# Designing a minibinder for a Kazal-like domain

The target is a Kazal-like domain-containing protein from Roseibacillus sp., possibly just one domain of it.

Target sequence: MAAAAGVNILQQGKCLLEGECNTNADCDAADYCFSEDGCNRQGVCQPRPQFCTREFRPVCGCDGRTYSNACAAARAGVNVASEGECPLVRGP

Starting binder sequence: NNKKKEEKLLPNGYPGLTEEEMEEMARIILKAKSVLISIDKKGEVKVFVRDKKGKTILMMMTALDAIRLIKVIIRRLQ

Every structure and binding change described here is a computational prediction, not a measurement.

## The binder's long loop and third strand

What do N12W, T18Y and L58F do together? In the binder's long loop, N12 grazes target E55 and F56, and T18 grazes target R54. In its third strand, L58 rests on target Q46, P47 and P49 and makes a backbone hydrogen bond with Q50.

Result: Predicted binding is much weaker, with no reliable bound structure. All three mutations add aromatic bulk, so crowding is a possible cause. The starting design remains the reference for comparison.

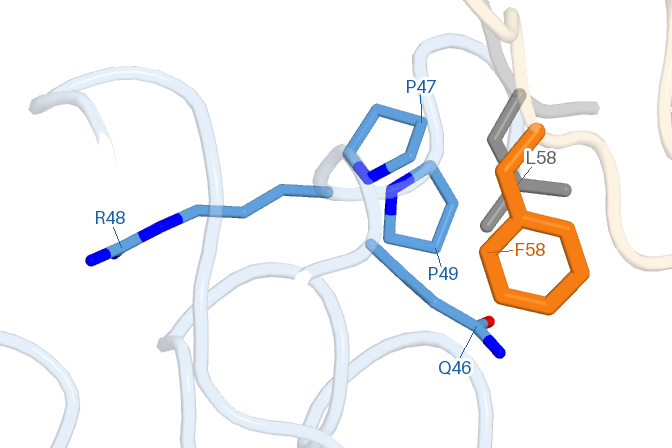
Binder mutation L58F beside target Q46, P47, R48 and P49, with the old side chain gray, the new one orange and the target's residues blue. Throughout, dashed lines are the polar contacts of just the one model drawn; a bond that most other predictions lack is treated as absent in the text.

How does the loop respond to Y14T and L17I? Binder Y14 lies against target F56, and binder L17 against target C52 and T53.

Result: The pair is predicted to boost binding and becomes the reference. I17 keeps leucine's contacts, while T14 touches both E55 and F56 and hydrogen-bonds to the F56 backbone. That bond may outweigh a lost salt bridge between binder E21 and target R54, though neither mutation is tested alone.

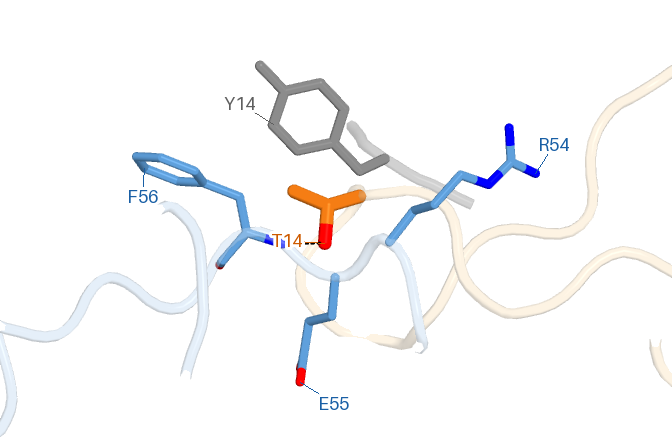
Binder Y14T near target R54, E55 and F56.

What about T18S with I57T? Binder T18 only brushes target R54, while binder I57 leans on target Q50.

Result: Predicted binding is weaker. Both new residues keep their contacts and the E21 salt bridge returns, but binder N12 and T14 lose hydrogen bonds to the target's F56 backbone, and binder L10 leaves target E55. A looser loop may be the cost.

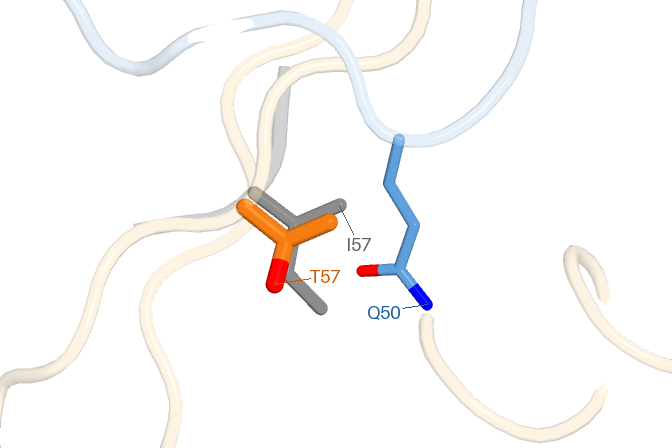
Binder I57T next to target Q50.

What happens with E24D, L58V and T62S? Binder E24 contacts target F51, L58 covers the target's Q46–P49 stretch, and binder T62 meets target T53 and E55.

Result: The variant is predicted to diminish binding sharply, and no dependable complex emerges. Each side chain loses a carbon, which may thin the packing in three places at once.

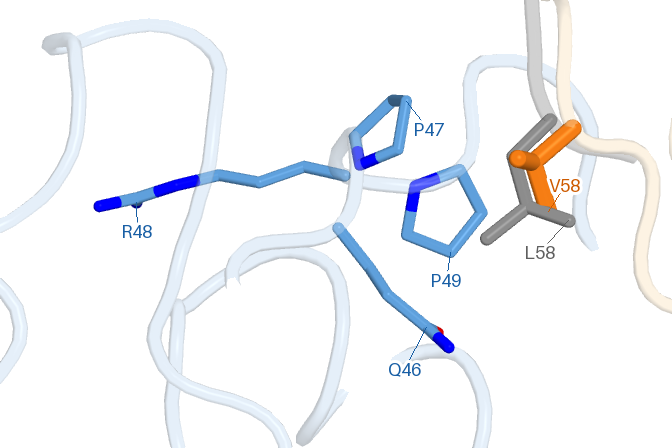
Binder L58V with target Q46, P47, R48 and P49.

How does I57T fare alongside S34I? Binder I57 touches target Q50, whereas S34, in the binder's first strand, has no lasting target contact.

Result: Predicted binding is far weaker. T57 adds a hydrogen bond to Q50 and I34 stays clear of the target, yet binder N12 and T14 again lose their bonds to target F56. The mutated residues' own contacts do not explain the drop.

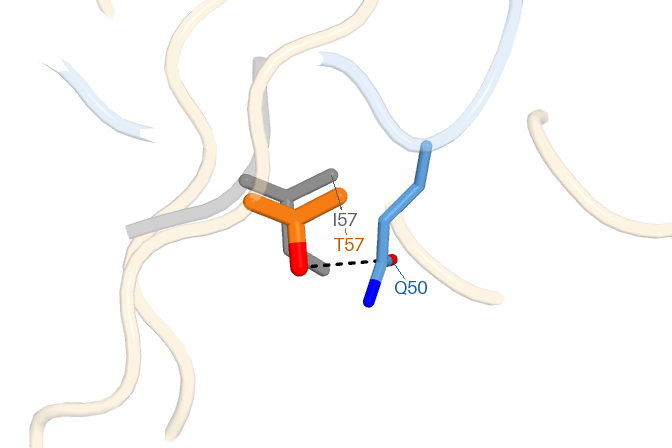
Binder I57T and target Q50.

What follows from T14L, P15R and K42Y? Binder T14 touches target E55 and F56, bonding to the latter's backbone. Binder P15 sits on target R54 and bonds backbone to backbone with E55, and binder K42 forms a salt bridge with target E83.

Result: These mutations are predicted to diminish binding greatly. L14 touches F56 without a hydrogen bond, R15 only skims R54 and E55, and Y42 shifts to target V80. Losing several polar anchors probably matters, even with the E21–R54 salt bridge restored.

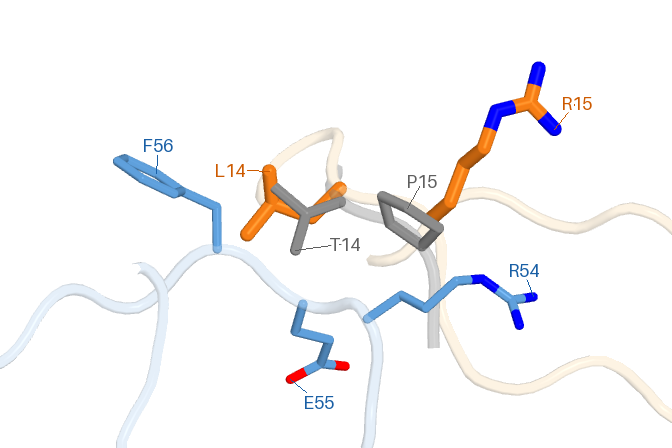
Binder T14L and P15R beside target R54, E55 and F56.

## The strand pairing and its surroundings

What comes of I57V with L58I? Binder I57 lies on target Q50, and L58 on target Q46, P47 and P49.

Result: Predicted binding is much weaker, and the binder finds no convincing position. Isoleucine branches closer to the backbone than leucine and may fit this surface less well, although I57V could contribute.

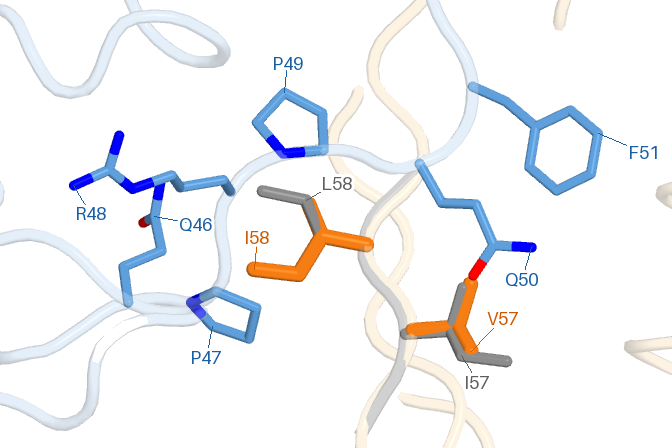
Binder L58I and I57V, laid onto the reference's pose, with target Q46 through F51.

What do I17E, E24Q and L58Y change? Binder I17 contacts target C52 and T53, binder E24 contacts target F51, and L58 sits on the target's Q46–P49 stretch.

Result: The combination is predicted to diminish binding heavily, leaving no trustworthy complex. A charge at a hydrophobic contact and a large ring at position 58 are both plausible causes.

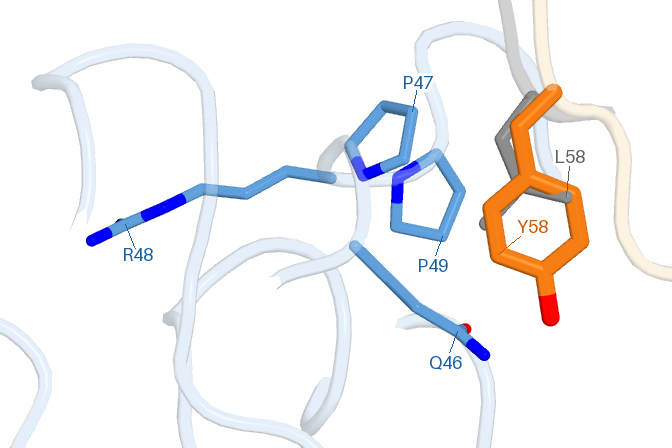
Binder L58Y against target Q46, P47, R48 and P49.

How about G16K, K55Q and M60A? Binder G16 hydrogen-bonds through its backbone to target R54, and binder K55 has no stable contact. Binder M60 reaches target P49, A70 and C71, while its backbone pairs with F51 and T53.

Result: Predicted binding is far weaker, with no credible bound arrangement. Alanine probably leaves methionine's hydrophobic site empty, and replacing glycine may strain the loop.

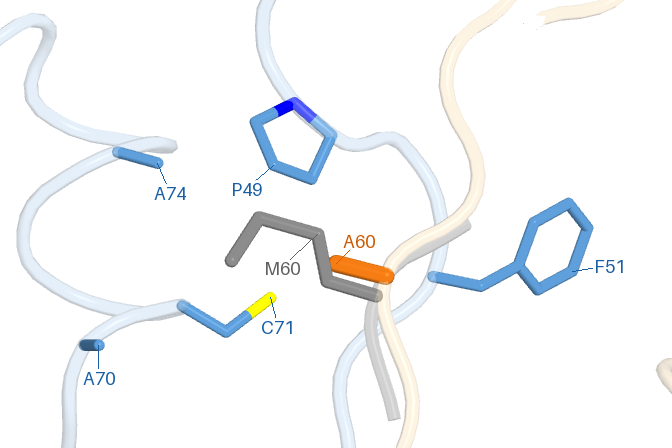
Binder M60A among target P49, F51, A70, C71 and A74.

What if T18S is paired with T62L? Binder T18 grazes target R54, and binder T62 nestles against target T53 and E55.

Result: The pair is predicted to diminish binding substantially. S18 still grazes R54, but L62 makes only faint contact. The E21 salt bridge reappears, while binder N12 and T14 lose their bonds to target F56. Leucine may be too large for this polar spot.

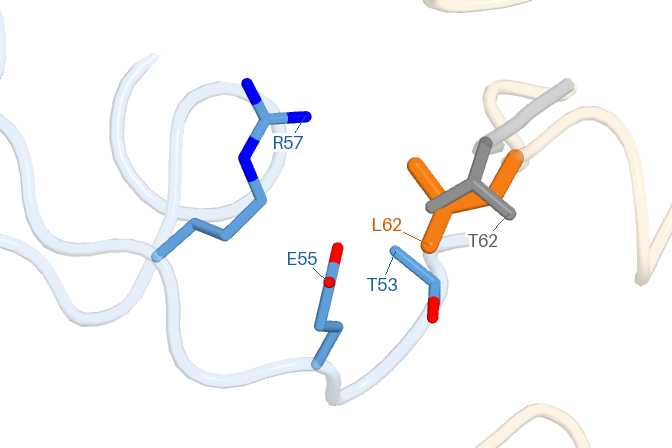
Binder T62L near target T53, E55 and R57.

What is the effect of E6K, K8V and I57T? Binder E6 and K8 have no persistent target contact, and binder I57 touches target Q50.

Result: Predicted binding is stronger, and all three mutations enter the reference. T57 touches target F51 as well as Q50, and binder E21 regains its salt bridge with R54. However, the loop loses contacts with target E55 and the N12 bond to F56. K6 and V8 stay off the target, and I57T also appears in two weaker variants, so the source of the gain is unclear.

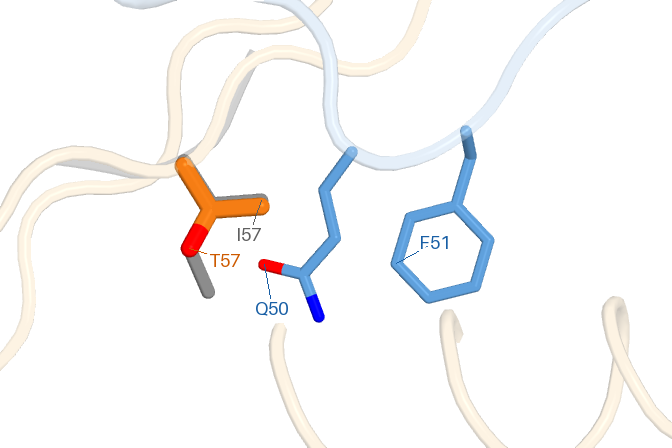
Binder I57T beside target Q50 and F51.

## The second strand and nearby contacts

How do K5Q, K46R and F48P play out? Binder K5 sits near the similarly charged target R54. In the binder's second strand, K46 brushes target F34 and Q46, and F48 rests on target Q46 and P47.

Result: Predicted binding is much weaker. Q5 eases the charge conflict, but R46 and P48 hold no contact, and binder L58 loses target Q46. Proline removes the aromatic ring and probably distorts the strand.

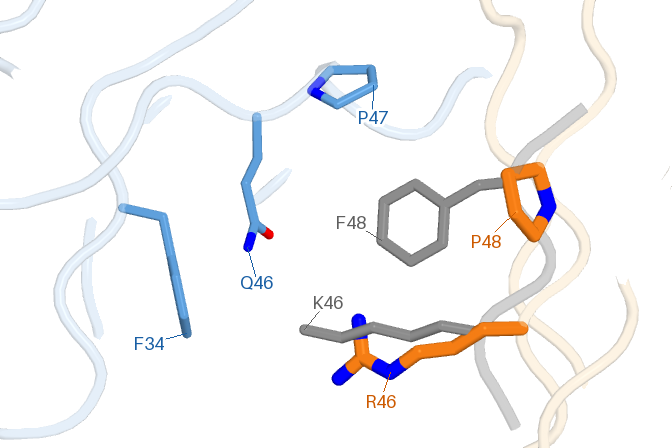
Binder F48P and K46R with target F34, Q46 and P47.

What does T18S do alongside E44I? Binder T18 lightly touches target R54, and binder E44 lies close to another negative charge, target E55.

Result: This variant is predicted to boost binding and becomes the reference. S18 moves out of contact, I44 just brushes E55, and the E21–R54 salt bridge disappears. Relief of charge repulsion is the likeliest explanation, though E44I is not tested alone.

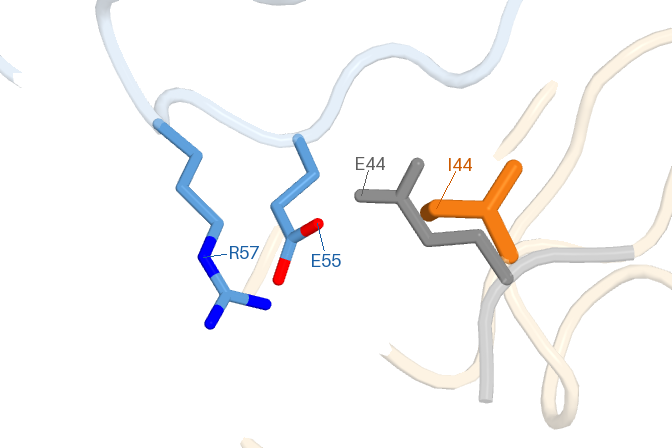
Binder E44I near target E55 and R57.

What happens with P15W, I28V and T57S? Binder P15 lies on target R54, I28 on target F51, and T57 on target Q50 and F51.

Result: Predicted binding is far weaker. W15 still meets R54, but V28 and S57 both lose F51. Their shorter side chains probably leave its ring less well covered.

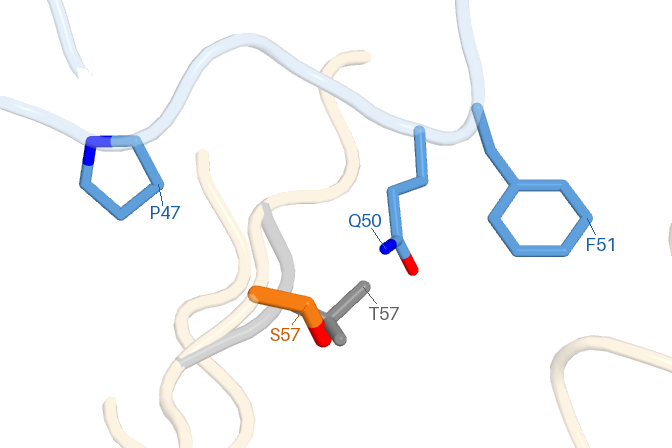
Binder T57S with target P47, Q50 and F51.

What about E24P with F48V? E24, in the binder's first helix, contacts target F51, and binder F48 covers target Q46 and P47.

Result: The pair is predicted to diminish binding severely. P24 hardly reaches F51, binder E21 loses it, and V48 has no lasting contact. Binder P15, G16 and T62 gain contacts along target T53–E55, apparently too little to offset a disturbed helix and the missing ring.

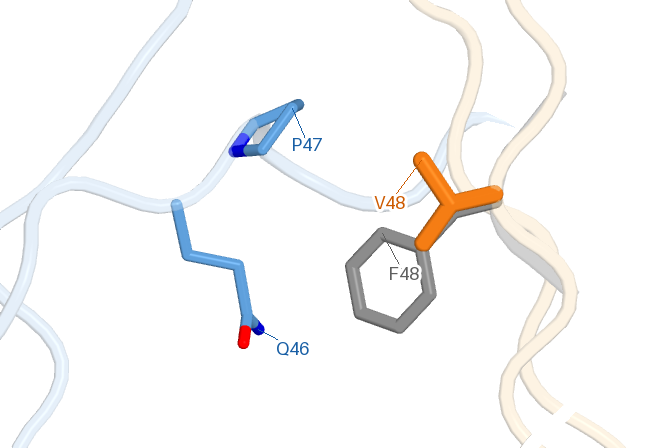
Binder F48V beside target Q46 and P47.

## The surface around target P47 and P49

How do G16E, K42N and M60K fare? Binder G16 skims target R54, and K42 forms a salt bridge with target E83. Binder M60 lies against target P49 and C71.

Result: Predicted binding is much weaker, with no reliable complex. Lysine would put a charge into a hydrophobic site and asparagine cannot form the salt bridge, so either could contribute, as could losing glycine.

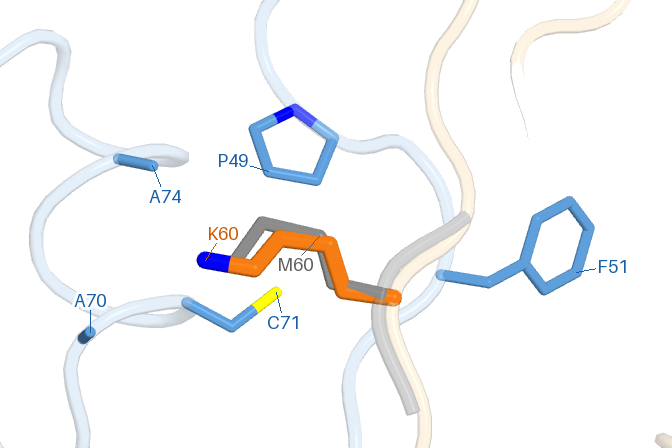
Binder M60K, laid onto the reference's pose, among target P49, F51, A70, C71 and A74.

What do E24S, L58I and M60V do? Binder E24 touches target F51, L58 touches target Q46, P47 and P49, and M60 touches target P49 and C71.

Result: Together they are predicted to diminish binding greatly. S24 keeps F51 and the backbone pairing survives, but I58 loses Q46 and V60 loses P49. Binder F48 also leaves Q46, and binder K42 approaches the positive target R57. Strand pairing alone seems insufficient without side chains that fill the surface.

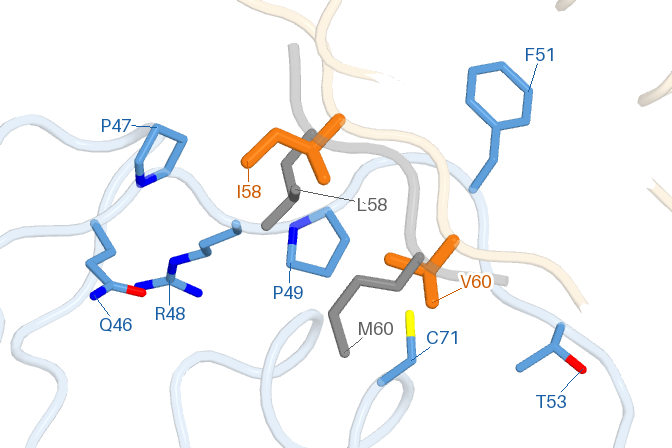
Binder M60V and L58I with target Q46 through P49, F51, T53 and C71.

What follows from F48T with L58V? Binder F48 and L58 both rest on target Q46 and P47, and L58 also reaches P49.

Result: Predicted binding is weaker. V58 keeps both prolines and adds a backbone bond to target F51, but loses Q46. T48 has no stable contact, and binder K42 packs less against target E83. The smaller side chains probably leave Q46 uncovered.

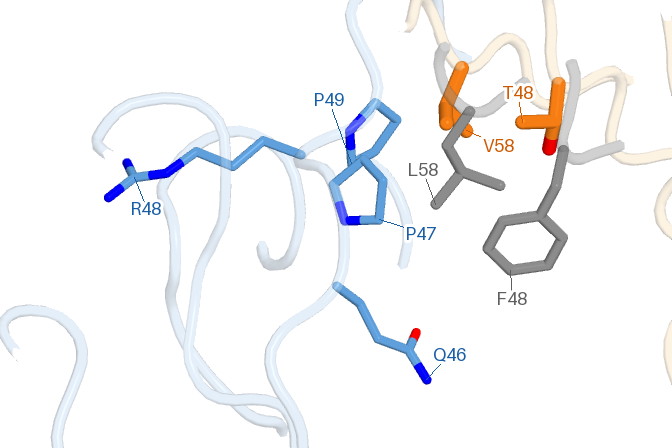
Binder L58V and F48T near target Q46, P47, R48 and P49.

## What the target wants from a binder

The best design carries E6K, K8V, Y14T, L17I, T18S, E44I and I57T. Its predicted binding is far stronger than the starting design's, and its interface is modelled with confidence.

Final binder sequence: NNKKKKEVLLPNGTPGISEEEMEEMARIILKAKSVLISIDKKGIVKVFVRDKKGKTTLMMMTALDAIRLIKVIIRRLQ

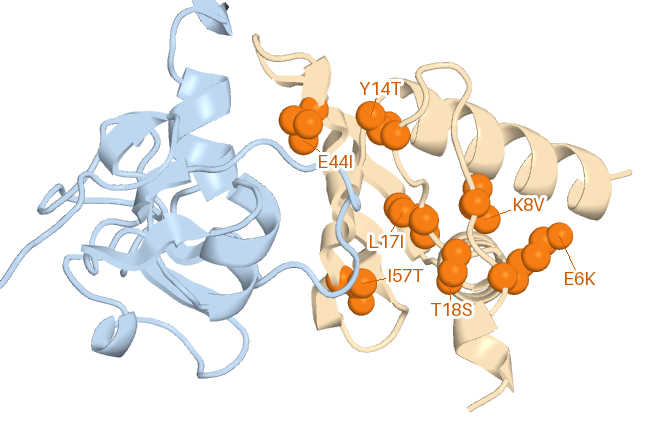
The final complex, with the target pale blue, the binder pale orange and side chains that differ from the start as orange spheres.

The predictions favor a binder strand whose backbone pairs with target Q50, F51 and T53. On the binder, they favor leucine at 58 and an aromatic ring at 48 to cover target Q46 and P47, and a long hydrophobic side chain at 60 to reach P49 and C71. Target F51 is surrounded by binder E21, E24, M25, I28, T57 and M59, whose side chains need enough reach to meet its ring.

At the edges, the favored binder residues are threonine at 14 and 62, proline at 15 and a hydrophobic residue at 17 against target C52 and T53. Binder K42 and E7 supply opposite charges for target E83 and R54.

The predictions argue against replacing binder L58, shrinking F48 or M60, putting charge at 60, introducing proline into the contacting helix or strands, and keeping an acid at 44 beside target E55. Because every variant combines mutations, these preferences are inferred from patterns rather than isolated effects.